The binder covers a patch of glutaredoxin from Erysipelothrix made of one face of a helix and the loops beside it, where hydrophobic side chains lie among charged ones and exposed backbone.

The target sequence is: MTKIMMLTQDNCPKCMALKNYLELGLRNKYAEHIEVVKREDDPERFKSIALEHGIMATPVLIGGGEVLVDTNPSKVNAFFEKII

The binder, a nanobody, starts as: EVQLVESGGGLVQPGGSLRLSCAASGVTVSTYSQGWFRQAPGKGREFVATHVLLKDSSRTNYADSVKGRFTISRDNAGNSVYLQMNSLRAEDTAVYYCLFLNIDDPDSSRFKSYWGQGTQVTVSS

Computed backbone of the complex, before any changes:
């Protein structure tokens, strides 16, 4: 099963917006494809992934050899449709 | 003002060695994690080596393509990070960039990150 990493954190309005879109807008269509890496839950793993991919902000989606930084609904849909 | 200055690039034959340096001011190797990345013509930027600062330790990681050949290191006194590149191959040809990253502020979703301007490495017979 193809997995997409979602780097996320608390105190992040865009992270909340992405979470809401994935759960409510998409009705969890891709939930089993998503591995959530939350900064507060696993800070060492989060930091290693962020550094390895040169991540400058949350949230991001990582998968299929690509990183999606601008997580608006249209780009999120395209990202999953390309990879899944 | 933050400045990252890469140096040490050049033209080298396959099998040769180079040592890249990234001298930092305005940020420190003791508070920012460091990384080396490279970008070949027509390709995306890819990770090469990282030195991740953890709470009580640090960890180095390498891309599979460079393991055993490249070594990341640092000099706290000189506030610099290095990439020793041995057994160079044509596919190592790229512009190499250093990155300093700090994600320690729990209230910020935008990290403190800085990139160098890059140094060219060309491996050609």
């Amino acid at each position: 099963m193809t997995k997409i990493m979602m780097l996320t954190q608390d105190n992040c309005p865009k992270c909340m917006a992405l979470k809401n879109y994935l759960e409510l807008g998409l009705r969890n269509k891709y939930a089993e494809h998503i591995e959530v890496v939350k900064r507060e839950d696993d800070p060492e793993r989060f930091k290693s992934i962020a550094l390895e991919h040169g991540i400058m902000a949350t949230p991001v989606l990582i998968g299929g050899g690509e990183v999606l930084v601008d997580t608006n609904p249209s780009k999120v849909n395209a990202f999953f449709e390309k990879i899944i | 003002e933050v400045q990252l200055v890469e140096s040490g690039g050049g033209l080298v034959q396959p099998g040769g060695s180079l040592r890249l340096s990234c001298a930092a001011s305005g940020v420190t190797v003791s508070t920012y994690s460091q990384g080396w990345f490279r970008q070949a013509p027509g390709k995306g930027r890819e990770f090469v080596a990282t030195h991740v600062l953890l709470k009580d330790s640090s960890r180095t990681n390498y891309a599979d393509s460079v393991k055993g050949r490249f070594t990341i290191s640092r000099d706290n006194a000189g506030n610099s990070v290095y990439l020793q590149m041995n057994s160079l191959r044509a596919e190592d040809t790229a512009v190499y960039y250093c990155l300093f990253l700090n994600i320690d502020d729990p209230d910020s979703s935008r990290f403190k990150s800085y990139w160098g301007q890059g140094t060219q490495v060309t491996v050609s017979s």

Numbering runs sequentially along each chain, without an antibody scheme. All structures and binding effects here are computational predictions, with no experimental measurement behind them.

At the start, the binder's CDR1, CDR2 and framework rest on the target helix around K47, L51 and E52. CDR3 reaches from that helix to target Q9, N11, C12, R39 and the stretch from I55 to T58.

Does a candidate with S33Y in CDR1 and S109G in CDR3 gain or lose predicted affinity? It loses a great deal, and no reliable pose emerges. Binder S33 lay against target L51, while S109 touched target Q9 and C12 and paired backbones with T58. Tyrosine may crowd the helix, or glycine may loosen the loop. Neither replacement is kept.

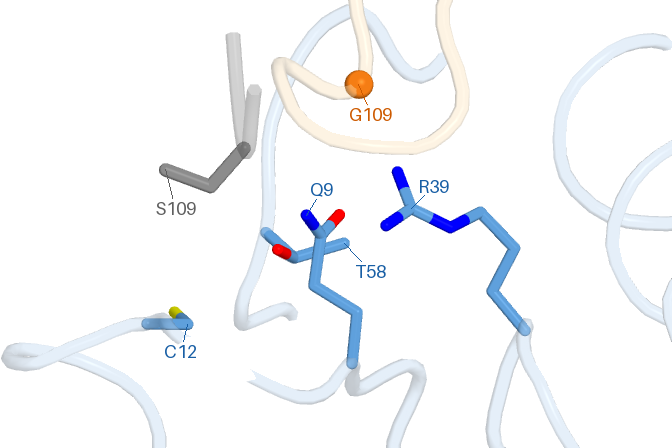
S109G with target Q9, C12, R39 and T58, showing the old side chain in gray, the new in orange and target residues in blue. These views use one predicted model apiece and draw its polar contacts as dashes; the discussion ignores those that don't recur across predictions.

Do S33D and S109P together leave modelled binding intact? No, they impair it. Binder D33 adds a salt bridge to target K47. P109 keeps target C12 and T58 but leaves Q9, and neighboring S108 loses its hydrogen bond to target R39. The new salt bridge does not make the pair worthwhile, though either replacement could be responsible.

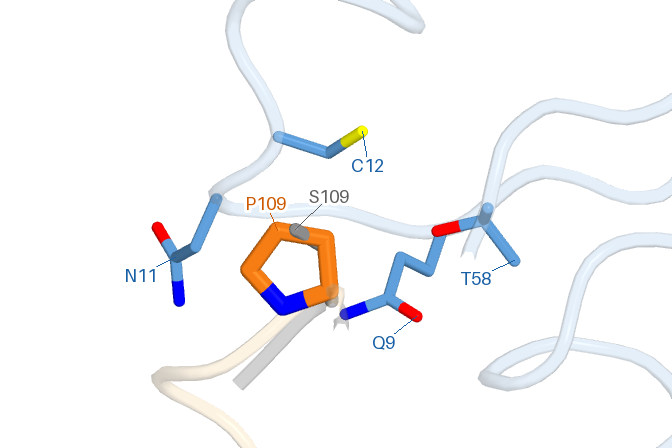
S109P with target Q9, N11, C12 and T58.

With S109T alone, is the binder expected to hold on as well as before? Yes, about as well. Threonine preserves the contacts with target Q9, C12 and T58, suggesting room for an extra methyl group but no reward for it. Serine stays.

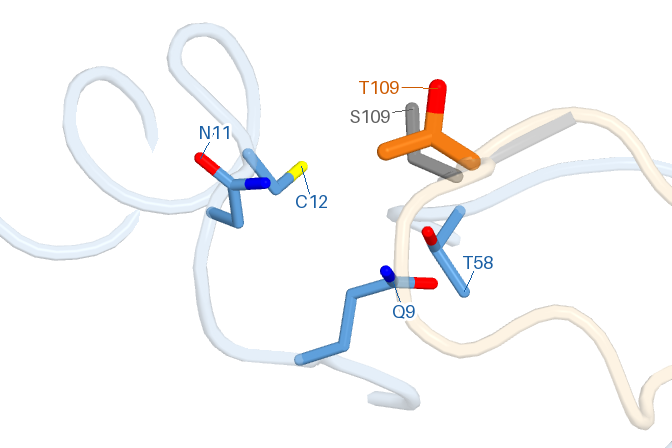
S109T with target Q9, N11, C12 and T58.

Does a candidate with S108D and F111I in CDR3 retain less predicted affinity than the best design so far? Yes, far less, and its placement is uncertain. Binder S108 made backbone hydrogen bonds with target Q9 and R39. F111 nestled among target F46, I55, M56 and A57 and paired backbones with M56. Isoleucine may fill that hydrophobic site poorly, but the aspartate could also be at fault.

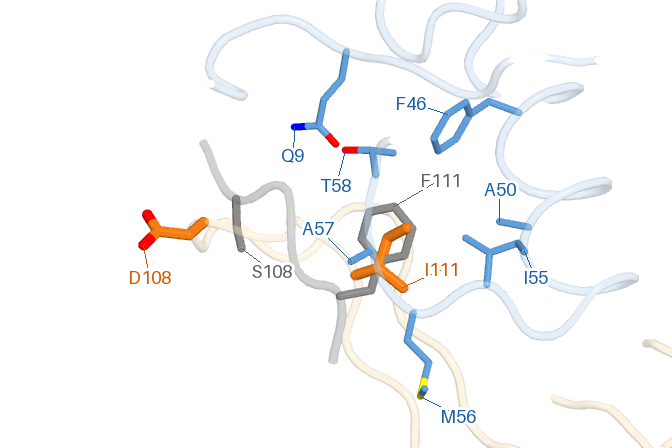
F111I and S108D, laid onto the earlier pose, with target Q9, F46, A50, I55, M56, A57 and T58.

Would L99D with P106F, both in CDR3, bind better or worse in the model? Much worse, with no dependable pose. Binder L99 rested on target L51, while P106 only grazed target Q9, D10, N11 and R39. A charge beside leucine could be costly, as could losing proline's rigidity.

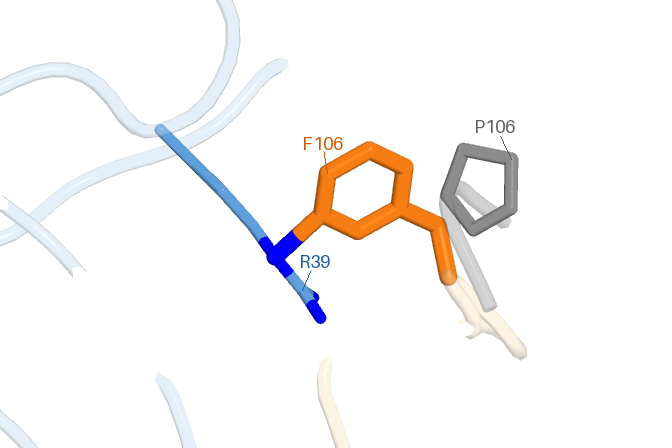
P106F with target R39.

Does L101R in CDR3 leave predicted binding unchanged? No, it falls sharply, and the binder cannot be placed with confidence. Binder L101 covered target A50 and L51, a nonpolar spot that probably accommodates a long, charged side chain badly.

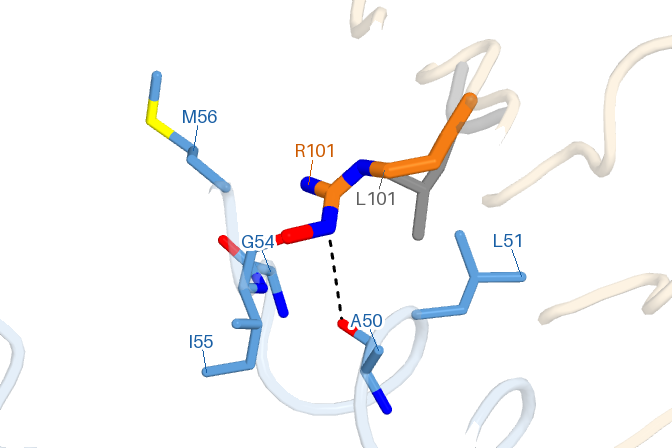
L101R with target A50, L51, G54, I55 and M56.

Does L99I gain or lose computed affinity? It loses heavily, again without a trustworthy pose. Isoleucine is as hydrophobic as the leucine that touched target L51, but branches nearer the backbone. Shape may therefore matter here, perhaps for supporting CDR3 itself.

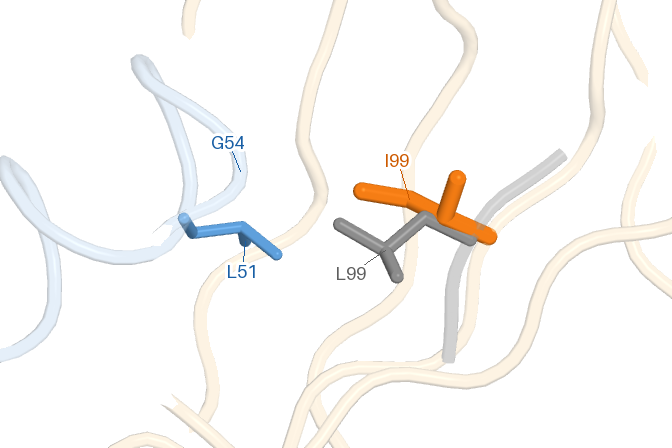
L99I, laid onto the earlier pose, with target L51 and G54.

Does D107R in CDR3 leave modelled binding intact? Yes, and it improves it, making this the best design so far. Binder D107 formed a hydrogen bond with target N11, which arginine merely brushes, so the contacts do not explain the gain. Removing a negative charge near target D10 might help.

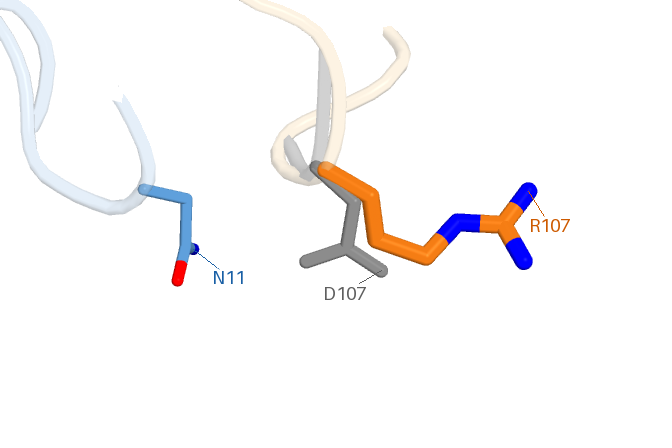
D107R with target N11.

With V52L added in CDR2, is the binder expected to hold on as well? Yes, and even better, so the replacement is carried forward. In the preceding model, binder V52 touches target K47 and L51. Leucine also reaches S48, plausibly covering the helix more fully, although binder L99 loses contact with target L51.

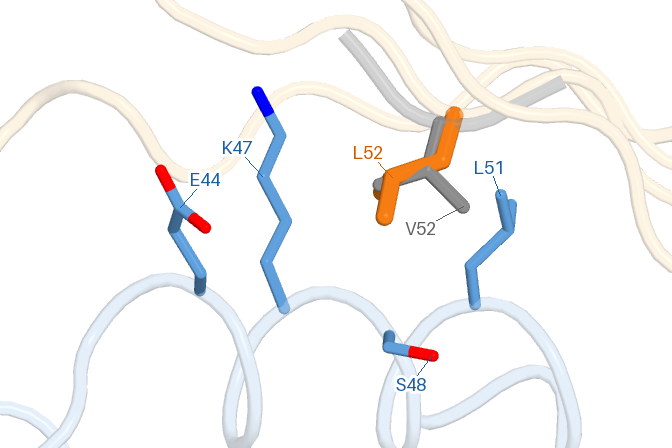
V52L with target E44, K47, S48 and L51.

Does a candidate with S33N in CDR1 and L54V in CDR2 retain less predicted affinity? Yes, it retains less. The two binder positions still touch target L51 and E44, respectively, but binder D104 loses its salt bridge to target K47. That may contribute, though it cannot be traced to either replacement.

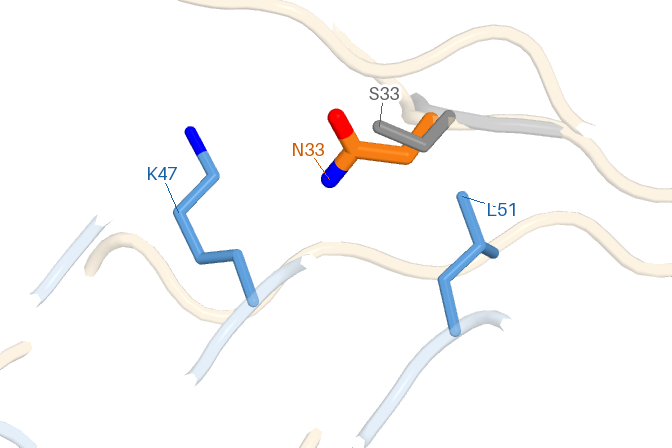
S33N with target K47 and L51.

Would R110E in CDR3 bind better or worse in the model? About the same, so arginine stays. It only skims target M56 and A57, while glutamate settles against A57. Tolerance of a charge reversal suggests that this side chain contributes little.

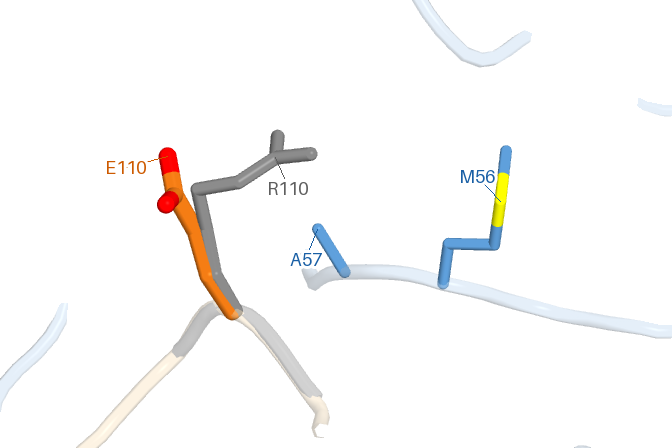
R110E with target M56 and A57.

Do L54M in CDR2 and I103M in CDR3 leave predicted binding unchanged? No, it goes up, and both are kept. Binder M54 still touches target E44. M103 keeps the backbone hydrogen bond to target R39 and the contact with K47, but trades F46 for A50. Binder S113 gains target M56, while binder L53 loses its hydrogen bond to K47 and L101 leaves A50. This comparison alone cannot divide the credit.

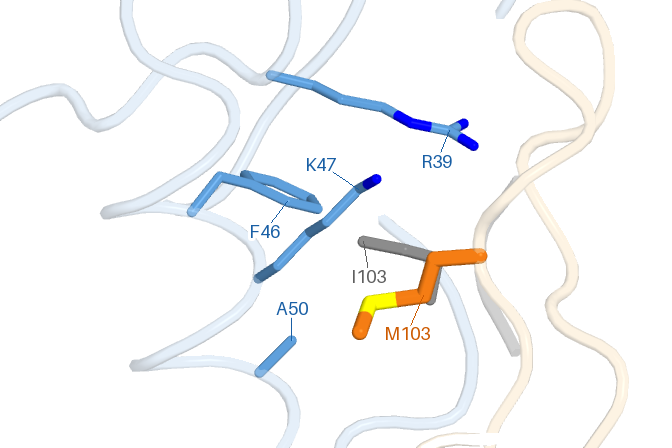
I103M with target R39, F46, K47 and A50.

Does M103I, with binder M54 retained, gain or lose computed affinity? It loses affinity. Isoleucine returns from target A50 to F46, and the surrounding contact changes reverse too. This isolates a benefit from M103, perhaps because its flexible, unbranched chain fits the helix better. Methionine stays.

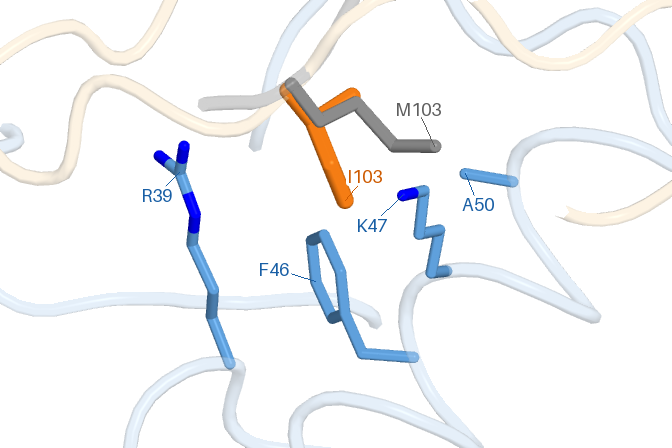
M103I with target R39, F46, K47 and A50.

Does D104Y in CDR3 leave modelled binding intact? No, it impairs it. By now binder D104 only lightly touches target R39 and K47, and tyrosine grazes R39 alone. Aspartate's charge may still attract these basic residues without a close salt bridge.

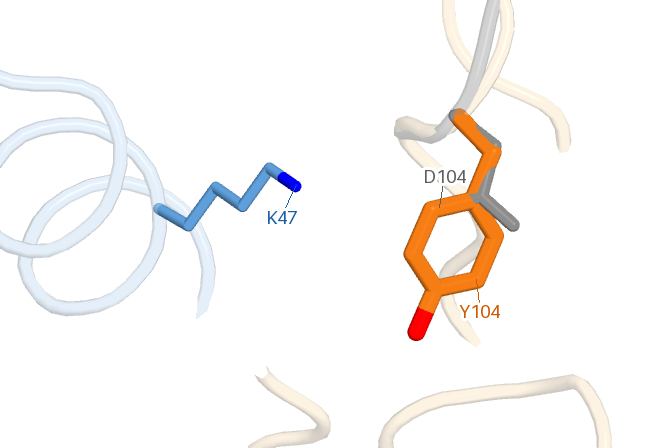
D104Y with target K47.

With R107S, is the binder expected to hold on as well as before? Yes, about as well, and arginine stays. Both side chains make only glancing contact with target N11. The earlier gain therefore probably came from removing aspartate.

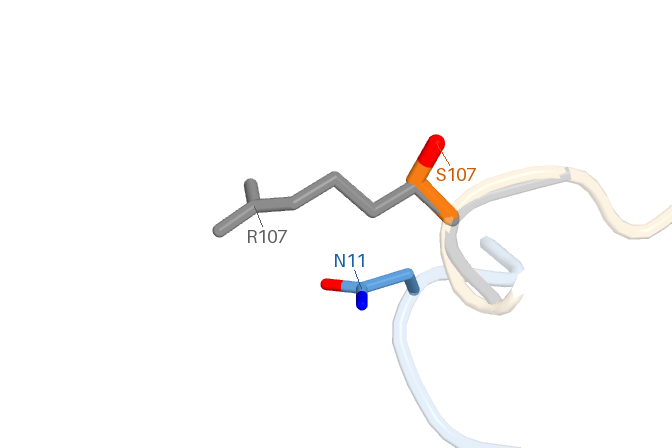
R107S with target N11.

Does S113N in CDR3 retain less predicted affinity? No, it retains about the same. Serine and asparagine both lie against target M56, so either small polar residue seems adequate. Serine stays.

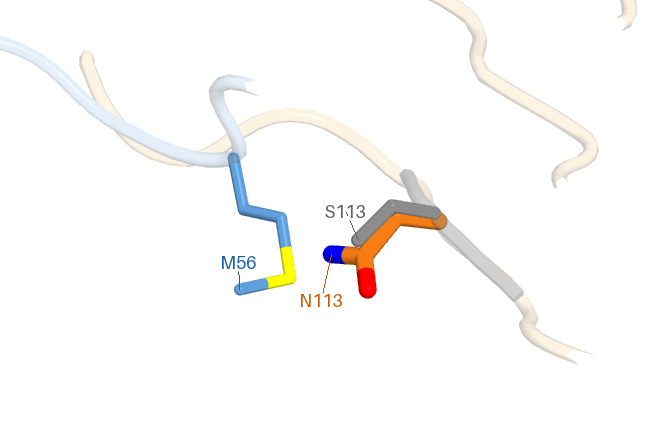
S113N with target M56.

Would L52K in CDR2 bind better or worse in the model? Neither, so leucine stays. Lysine keeps the contacts with target K47, S48 and L51, adds a salt bridge to E44, and forms hydrogen bonds with S48 and the E44 backbone. Meanwhile, binder M54 loses target E44. The cost of pulling a charge out of water may offset the new bonds.

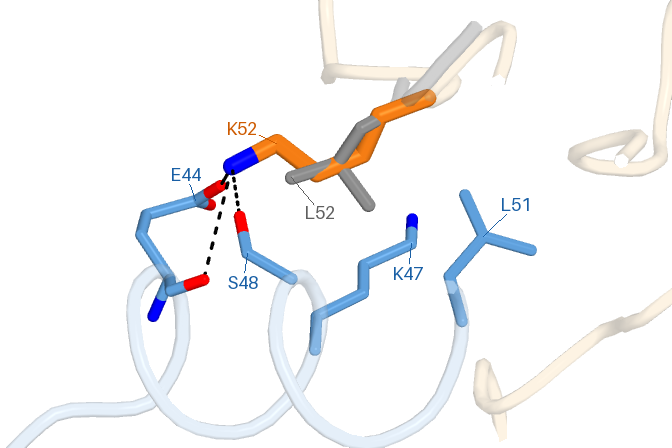
L52K with target E44, K47, S48 and L51.

The best design overall carries V52L, L54M, I103M and D107R. It is predicted to bind far better than the starting design, with a confidently modelled interface.

Its sequence is: EVQLVESGGGLVQPGGSLRLSCAASGVTVSTYSQGWFRQAPGKGREFVATHLLMKDSSRTNYADSVKGRFTISRDNAGNSVYLQMNSLRAEDTAVYYCLFLNMDDPRSSRFKSYWGQGTQVTVSS

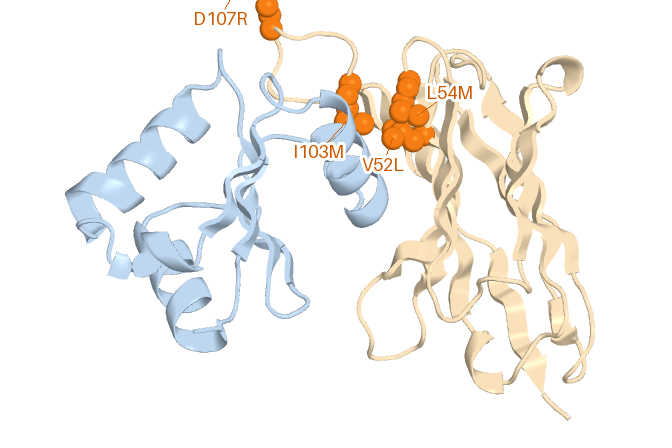
The final complex, with the target pale blue, the binder pale orange and side chains that differ from the start as orange spheres.

The predictions favor close, mostly nonpolar coverage of the target helix from K47 to L51. That means leucine at binder 99 and 101, methionine over isoleucine at 103, and a side chain longer than valine at 52, where leucine and lysine do equally well. Binder F37 and F47 lie against target E52 from start to finish, though neither is tested.

On the target loops, the favored design sets binder F111 among F46, I55, M56 and A57, with CDR3 backbone hydrogen bonds to Q9, R39, M56 and T58. Serine or threonine suits binder 109, and aspartate is preferred to tyrosine at 104. Positions 110 and 113 tolerate the alternatives tried. Retaining S33, P106, S108 and F111 is prudent, although they are only replaced in pairs and their individual importance is uncertain.

The predictions argue against aspartate at binder 107, arginine at 101 and even the conservative isoleucine at 99. They also caution against judging a design by added salt bridges or hydrogen bonds, which need not improve modelled binding to this surface.